Biochemist: The target is the transcriptional antiterminator RfaH from Ectothiorhodospiraceae: MQQWYVVRCKPREDERAEMQLGNQEYEVYRPLARMRRRRGNSVTHRIESLFPGYLFIHLDATQGDWSPIRSTRGVLDLVRFGTYPTPLPDEIIQDLHQREDKDHGWVDLTGASRYQRNQAIRIVDGPFAGHEALFQSHSGQDRVIVLLNIMQQSVRTTVPEGAITQA

The starting design is a 78-residue minibinder: MSEMDKIADKARKKLKKEKDPERKIDIIIEAMNQYGDLAAPDIEELVKDIKNPESREEFAKILMSQAYTALMKFLGLN

The predicted pose of the binder on its target:
């Protein structure tokens, strides 16, 4: 099963890492963003990496050999929390793609959610106040869906956005 | 065994013993807080050179979500 992972690039070598991994037939994604720059009385736009120094790679980790990735020019390593590289939830990549401008492929920073899918949040109002949950999505303008995983059951509930805060 | 693995294993053992749904939620939240505390300095180091504050904040949240996803999978909650 393919999952997304985070690649850390050498300084200023994002494009090299992207190209070299692509040449090895890996599916990679380096999101770009259109940044506004003010120059005197005018505004210009620059196209920059959304997350400088990083890109995403889609692969099946059951093969178990990270060496080809780590040895690629422009690549420092894969990001991990613990012993092995940790996958991202697919919804993070899906959200980035959905925010891309259809004609140019740039991500719109003004459309970013305050919370990301599976982000730990703390509930501060209602029956689960004082507990943490995983953010799932927005549900309308002022509501969010959160996930409490209890004993192999997903407990999804909708709360006001004002009822959660960062954990 | 890593410190993150120790946190996850301790939480899994407590969950096996606990029958009260409210206490299970407390166990999970404690494990998530410990996991997040351990990950936070590493995440701050990873994002420190991202100069755009919106990008930096978003990427820090992405990395924290990555860390919590690993914990939830270890606990069998996803």
């Amino acid at each position: 099963m393919q999952q997304w992972y985070v690649v850390r690039c050498k300084p200023r070598e994002d494009e090299r890492a992207e190209m070299q991994l692509g040449n090895q037939e890996y599916e990679v994604y380096r999101p770009l963003a259109r940044m506004r720059r003010r120059r005197g009385n005018s505004v210009t736009h620059r196209i920059e990496s959304l997350f400088p120094g990083y890109l995403f790679i889609h692969l099946d980790a059951t093969q178990g050999d990270w060496s080809p990735i780590r040895s690629t020019r422009g690549v420092l390593d894969l990001v991990r929390f613990g012993t092995y590289p940790t996958p991202l939830p697919d919804e993070i990549i899906q959200d980035l793609h959905q925010r891309e401008d259809k004609d140019h492929g740039w991500v719109d920073l003004t459309g970013a959610s305050r919370y990301q899918r599976n982000q730990a949040i703390r509930i501060v109002d209602g029956p689960f106040a004082g507990h943490e949950a995983l953010f799932q999505s927005h549900s309308g303008q002022d509501r969010v869906i959160v996930l409490l995983n209890i004993m192999q059951q997903s407990v999804r509930t909708t709360v006001p956005e004002g009822a959660i805060t960062q954990a | 065994m890593s410190e993150m693995d120790k946190i996850a294993d301790k939480a899994r053992k407590k969950l096996k013993k606990e029958k009260d749904p409210e206490r299970k939620i407390d166990i999970i939240i404690e494990a998530m807080n410990q996991y997040g505390d351990l990950a936070a300095p590493d995440i701050e180091e990873l994002v420190k050179d991202i100069k755009n504050p919106e990008s930096r904040e978003e990427f820090a949240k992405i990395l924290m979500s990555q860390a919590y996803t690993a914990l939830m999978k270890f606990l069998g909650l996803n």

What is the site like?

Structural biologist: The binder's second and third helices lie across the target's aromatic F51, Y54 and F56, its aliphatic L88 and I92, and a loop carrying F81. Every structure and outcome here is computed, with nothing measured at the bench.

Biochemist: The binder's F59 rests against the target's F51, Y54 and F56. Tighter or looser binding after F59E?

Structural biologist: Far looser, by prediction, with no reliable placement on the target. Burying a carboxylate among aromatic rings is probably too costly.

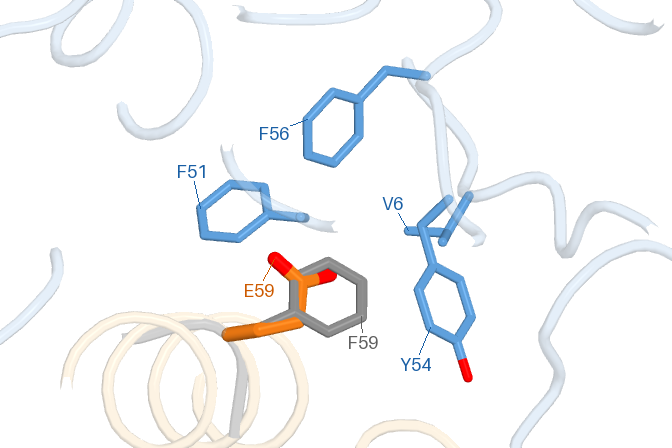
F59E overlaid on the earlier pose near the target's F51, Y54 and F56, with the old side chain gray, the new orange and target residues blue. Dashes in these pictures mark polar contacts in a single prediction; only those that persist from model to model count as bonds in the text.

Biochemist: At that same aromatic cluster, does F59L strengthen or weaken the complex?

Structural biologist: Neither, in the model. Leucine keeps the target's F51 and Y54 but misses F56, so a smaller hydrophobe seems sufficient.

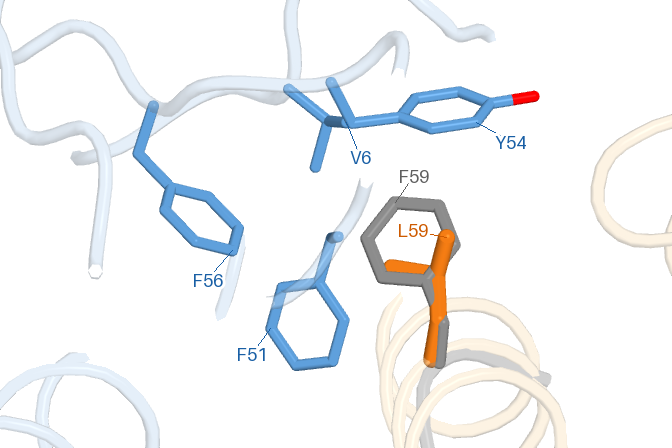
F59L beside the target's F51, Y54 and F56.

Biochemist: The binder's E58 touches the target's F51 and pairs with R99, but lies near the acidic D95. A70 grazes the target's T86. Would E58D with A70E hurt the grip?

Structural biologist: No, predicted binding holds steady, though the binder shifts. D58 keeps F51 and the salt bridge while avoiding D95, and E70 only skims the target. The starting design remains the baseline.

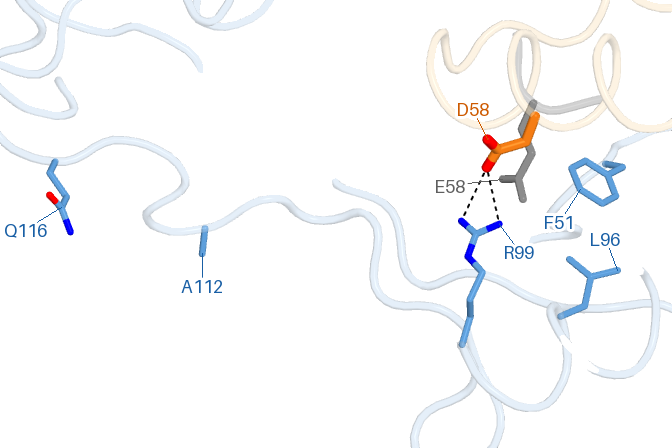
E58D with the target's F51, L96 and R99.

Biochemist: The binder's S55 hydrogen-bonds to the backbone of the target's L50. Is S55A an upgrade?

Structural biologist: More of a sidegrade, as modelled. In a shifted pose, alanine nestles against the target's L50 and F51, perhaps offsetting the lost bond.

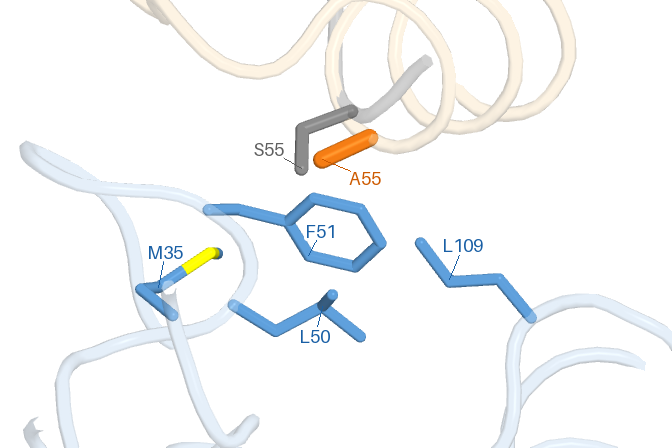
S55A near the target's L50 and F51.

Biochemist: The binder's L46 contacts the target's R8 and Y54, with a backbone hydrogen bond to Y54. I only have budget for improvements. Does L46Y qualify?

Structural biologist: It doesn't; predicted binding is flat. Tyrosine keeps those contacts and reaches the target's V79 and F81 as the pose shifts. Why that earns nothing is unclear.

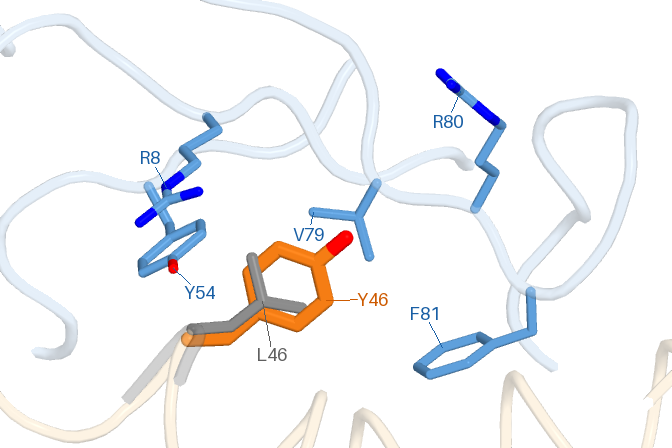
L46Y among the target's R8, Y54, V79 and F81.

Biochemist: Take E58 again, by the target's F51, D95 and R99, and the binder's Y68, which brushes the target's N118. Does E58L with Y68L give better affinity than the baseline?

Structural biologist: Yes, better predicted affinity, and this becomes the baseline. L58 lies against F51 and R99, while L68 has no lasting contact. The binder resettles, its D5 hydrogen-bonding to the target's T83 and its Y35 to the F81 backbone. Leucine may suit F51 better than an acid does, but neither edit can be credited alone.

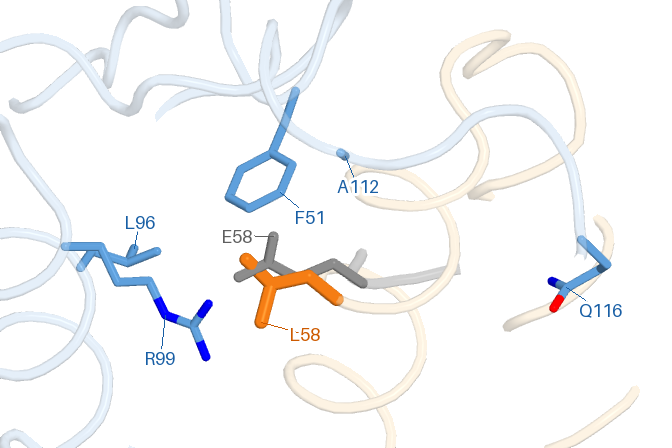
E58L with the target's F51, L96 and R99.

Biochemist: With L58 now against the target's F51 and R99, is binding tighter or looser after L58I?

Structural biologist: Neither, really, by prediction. The binder's D5 and Y35 lose their hydrogen bonds, but isoleucine keeps both of leucine's partners and apparently fills the space comparably.

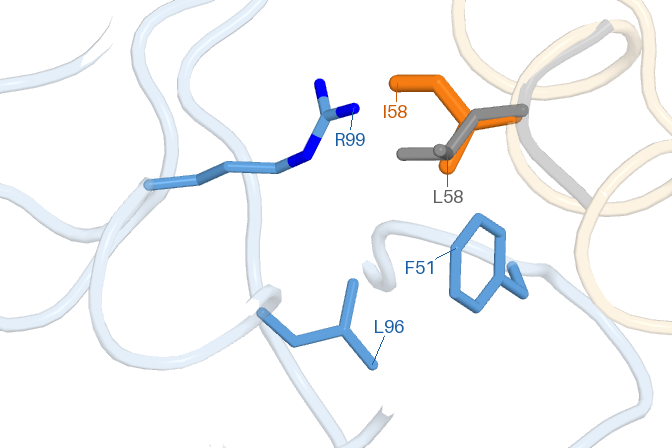
L58I beside the target's F51, L96 and R99.

Biochemist: Besides L58 there, the binder's T69 touches the target's P89. Does L58V with T69I strengthen or weaken the complex?

Structural biologist: It weakens the modelled complex. I69 still meets P89, but V58 retains only F51, and in the altered pose the binder's I62 leaves the target's L96. Valine may be too short, though T69I could contribute.

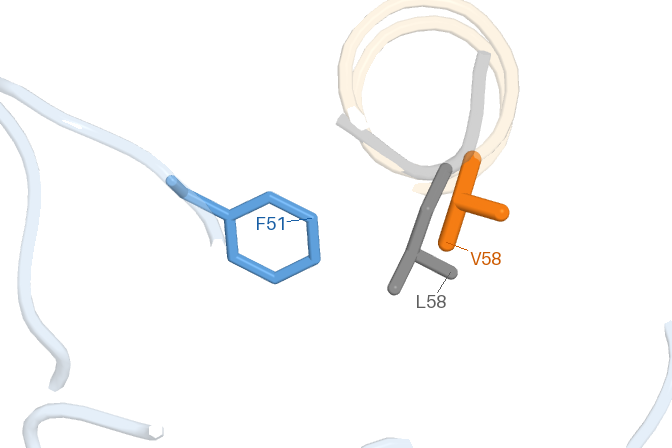
L58V by the target's F51, with the old binder overlaid on the new pose.

Biochemist: The binder's Y35 and S55 hydrogen-bond to the target's backbone at F81 and L50, respectively. Would Y35M with S55E hurt the grip?

Structural biologist: Yes, predicted binding falls sharply. M35 finds no stable partner, E55 touches L50 without the bond, and the binder's L58 slips off the target's R99. Since alanine was tolerated at 55, I suspect glutamate's bulk or charge, the missing tyrosine, or both.

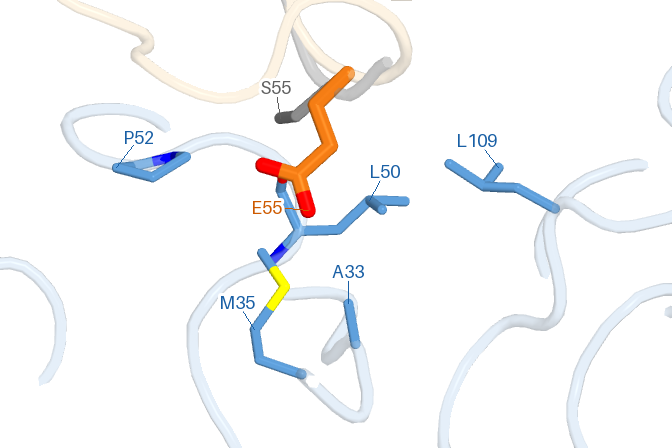
S55E near the target's M35, L50 and P52, with the old binder overlaid on the new pose.

Biochemist: The binder's Q66 sits against the target's F81, T86 and L88, hydrogen-bonding to the T86 backbone. Is Q66E an upgrade?

Structural biologist: No, a predicted downgrade. Glutamate keeps those neighbours but loses the bond, and the pose moves. A charge probably sits poorly in such nonpolar surroundings.

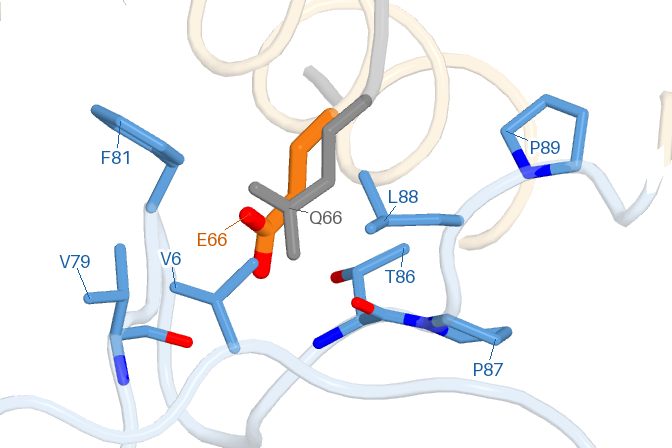
Q66E among the target's F81, T86 and L88.

Biochemist: The binder's M4, in its first helix, touches the target's F81. Does M4Y earn a place in my budget?

Structural biologist: It does; predicted binding goes up, and the baseline takes on Y4. Tyrosine contacts both F81 and G82, its flat ring plausibly covering that target loop better.

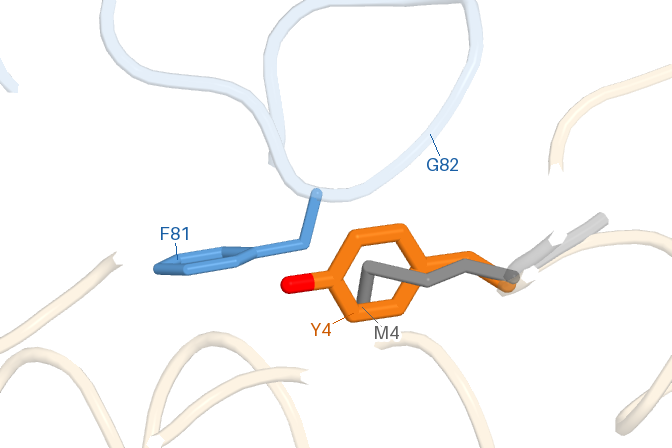
M4Y with the target's F81 and G82.

Biochemist: The binder's E57 has no regular partner, and Q66 still meets the target's F81, T86 and L88. Does E57A with Q66L beat the baseline's affinity?

Structural biologist: No, computed affinity is about equal. A57 stays clear of the target, and L66 keeps all three neighbours without the hydrogen bond. That suggests glutamate's trouble at 66 is more its charge than the missing bond.

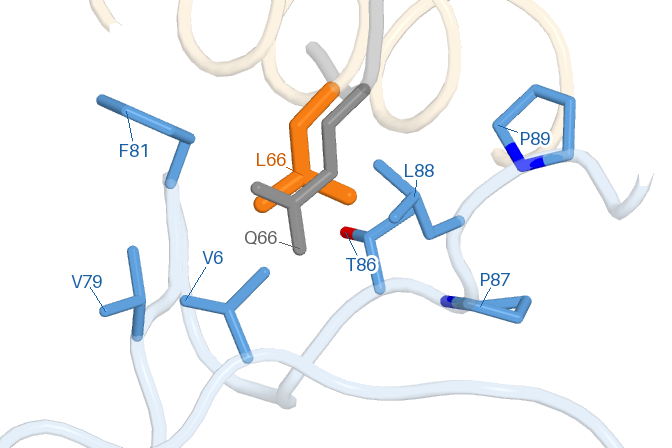
Q66L among the target's F81, T86 and L88.

Biochemist: In this baseline, the binder's Y35 only brushes the target's F81. Tighter or looser after Y35H?

Structural biologist: Much looser, the model says. Histidine makes no lasting contact, the binder shifts, and its Y4 and D5 lose the target's F81 loop. Tyrosine may brace that region, which would also fit the Y35M pair, though its own slight contact can't explain so large a drop.

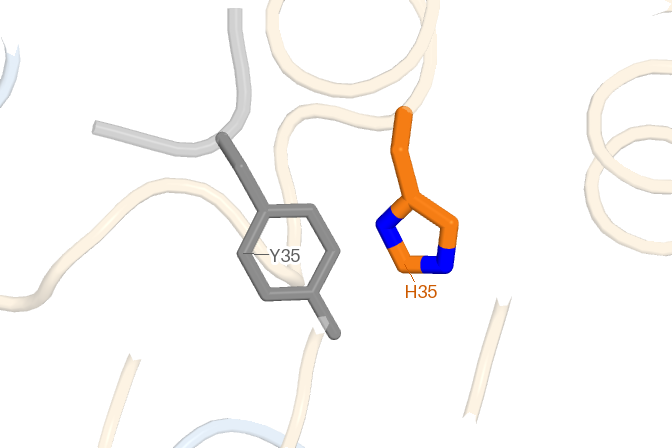
Y35H, with the old binder overlaid on the new pose and no target residue near enough to draw.

Biochemist: Near the binder's N-terminus, S2 grazes the target's G82. Does S2D strengthen or weaken the complex?

Structural biologist: It strengthens it, by prediction, and joins the baseline. Aspartate settles against G82 and forms a salt bridge with the target's R80, the likely source of the gain.

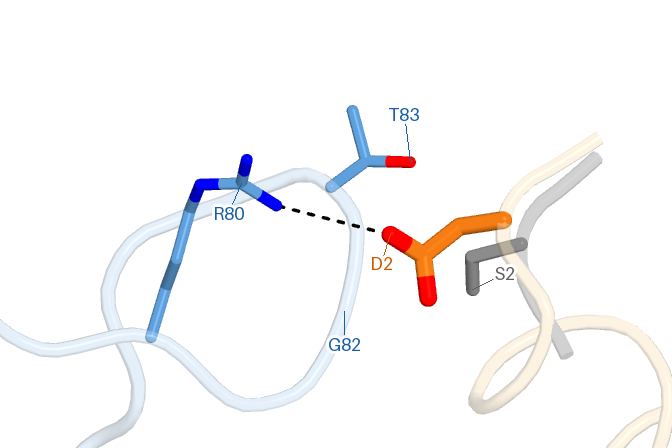
S2D near the target's R80, G82 and T83.

Biochemist: The binder's F59 still lies against the target's F51, Y54 and F56. Would F59R hurt the grip?

Structural biologist: Yes, predicted binding collapses, leaving no trustworthy pose. With glutamate also rejected and leucine tolerated, this patch seems to refuse either charge.

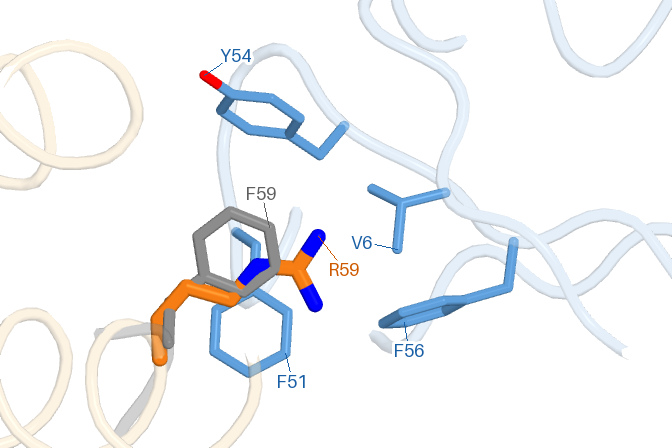
F59R overlaid on the earlier pose near the target's F51, Y54 and F56.

Biochemist: Next to F59 and its aromatic partners, the binder's I62 touches the target's F51, I92 and L96. Is F59L with I62Y an upgrade?

Structural biologist: A predicted sidegrade, so the baseline stands. L59 again misses F56, while Y62 keeps isoleucine's partners and hydrogen-bonds to the target's D95. There seems to be room for the ring, but no net benefit.

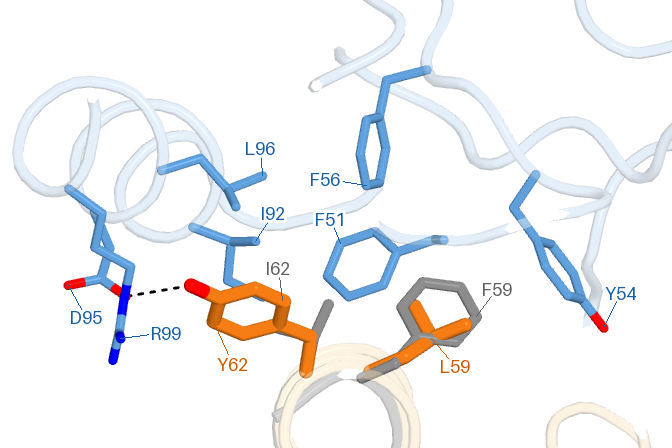
F59L and I62Y with the target's F51, Y54, F56, I92, D95 and L96.

Biochemist: Which design comes out best overall?

Structural biologist: The one carrying S2D, M4Y, E58L and Y68L, predicted to bind far better than the start: MDEYDKIADKARKKLKKEKDPERKIDIIIEAMNQYGDLAAPDIEELVKDIKNPESRELFAKILMSQALTALMKFLGLN

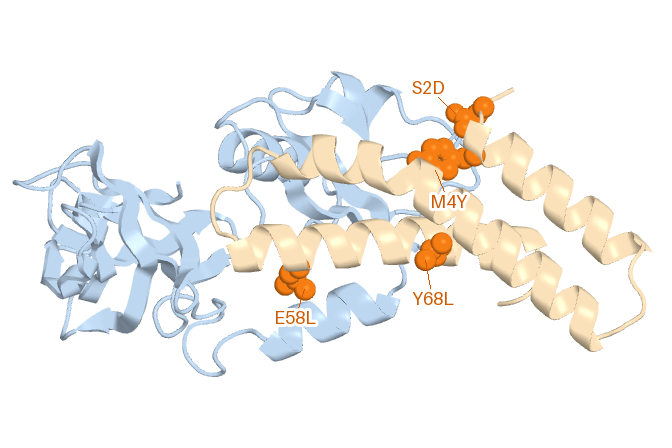
The final complex, with the target pale blue, the binder pale orange and the changed side chains as orange spheres.

Biochemist: So what does this target want from a binder?

Structural biologist: The predictions favor a hydrophobic third helix against the target's F51, Y54, F56, I92 and L96. That means phenylalanine or leucine at binder position 59, leucine or isoleucine at 58, and isoleucine or perhaps tyrosine at 62. Position 66 takes glutamine or leucine, and 55 a small side chain, while L46 and I50 cover the target's Y54.

Around the target's F81 loop, they favor tyrosines at binder positions 4 and 35, and aspartate at 2 to meet the target's R80. They argue against either charge at 59, glutamate at 66 and replacing Y35. Valine at 58 and glutamate at 55 are also suspect, though each appears only alongside another edit.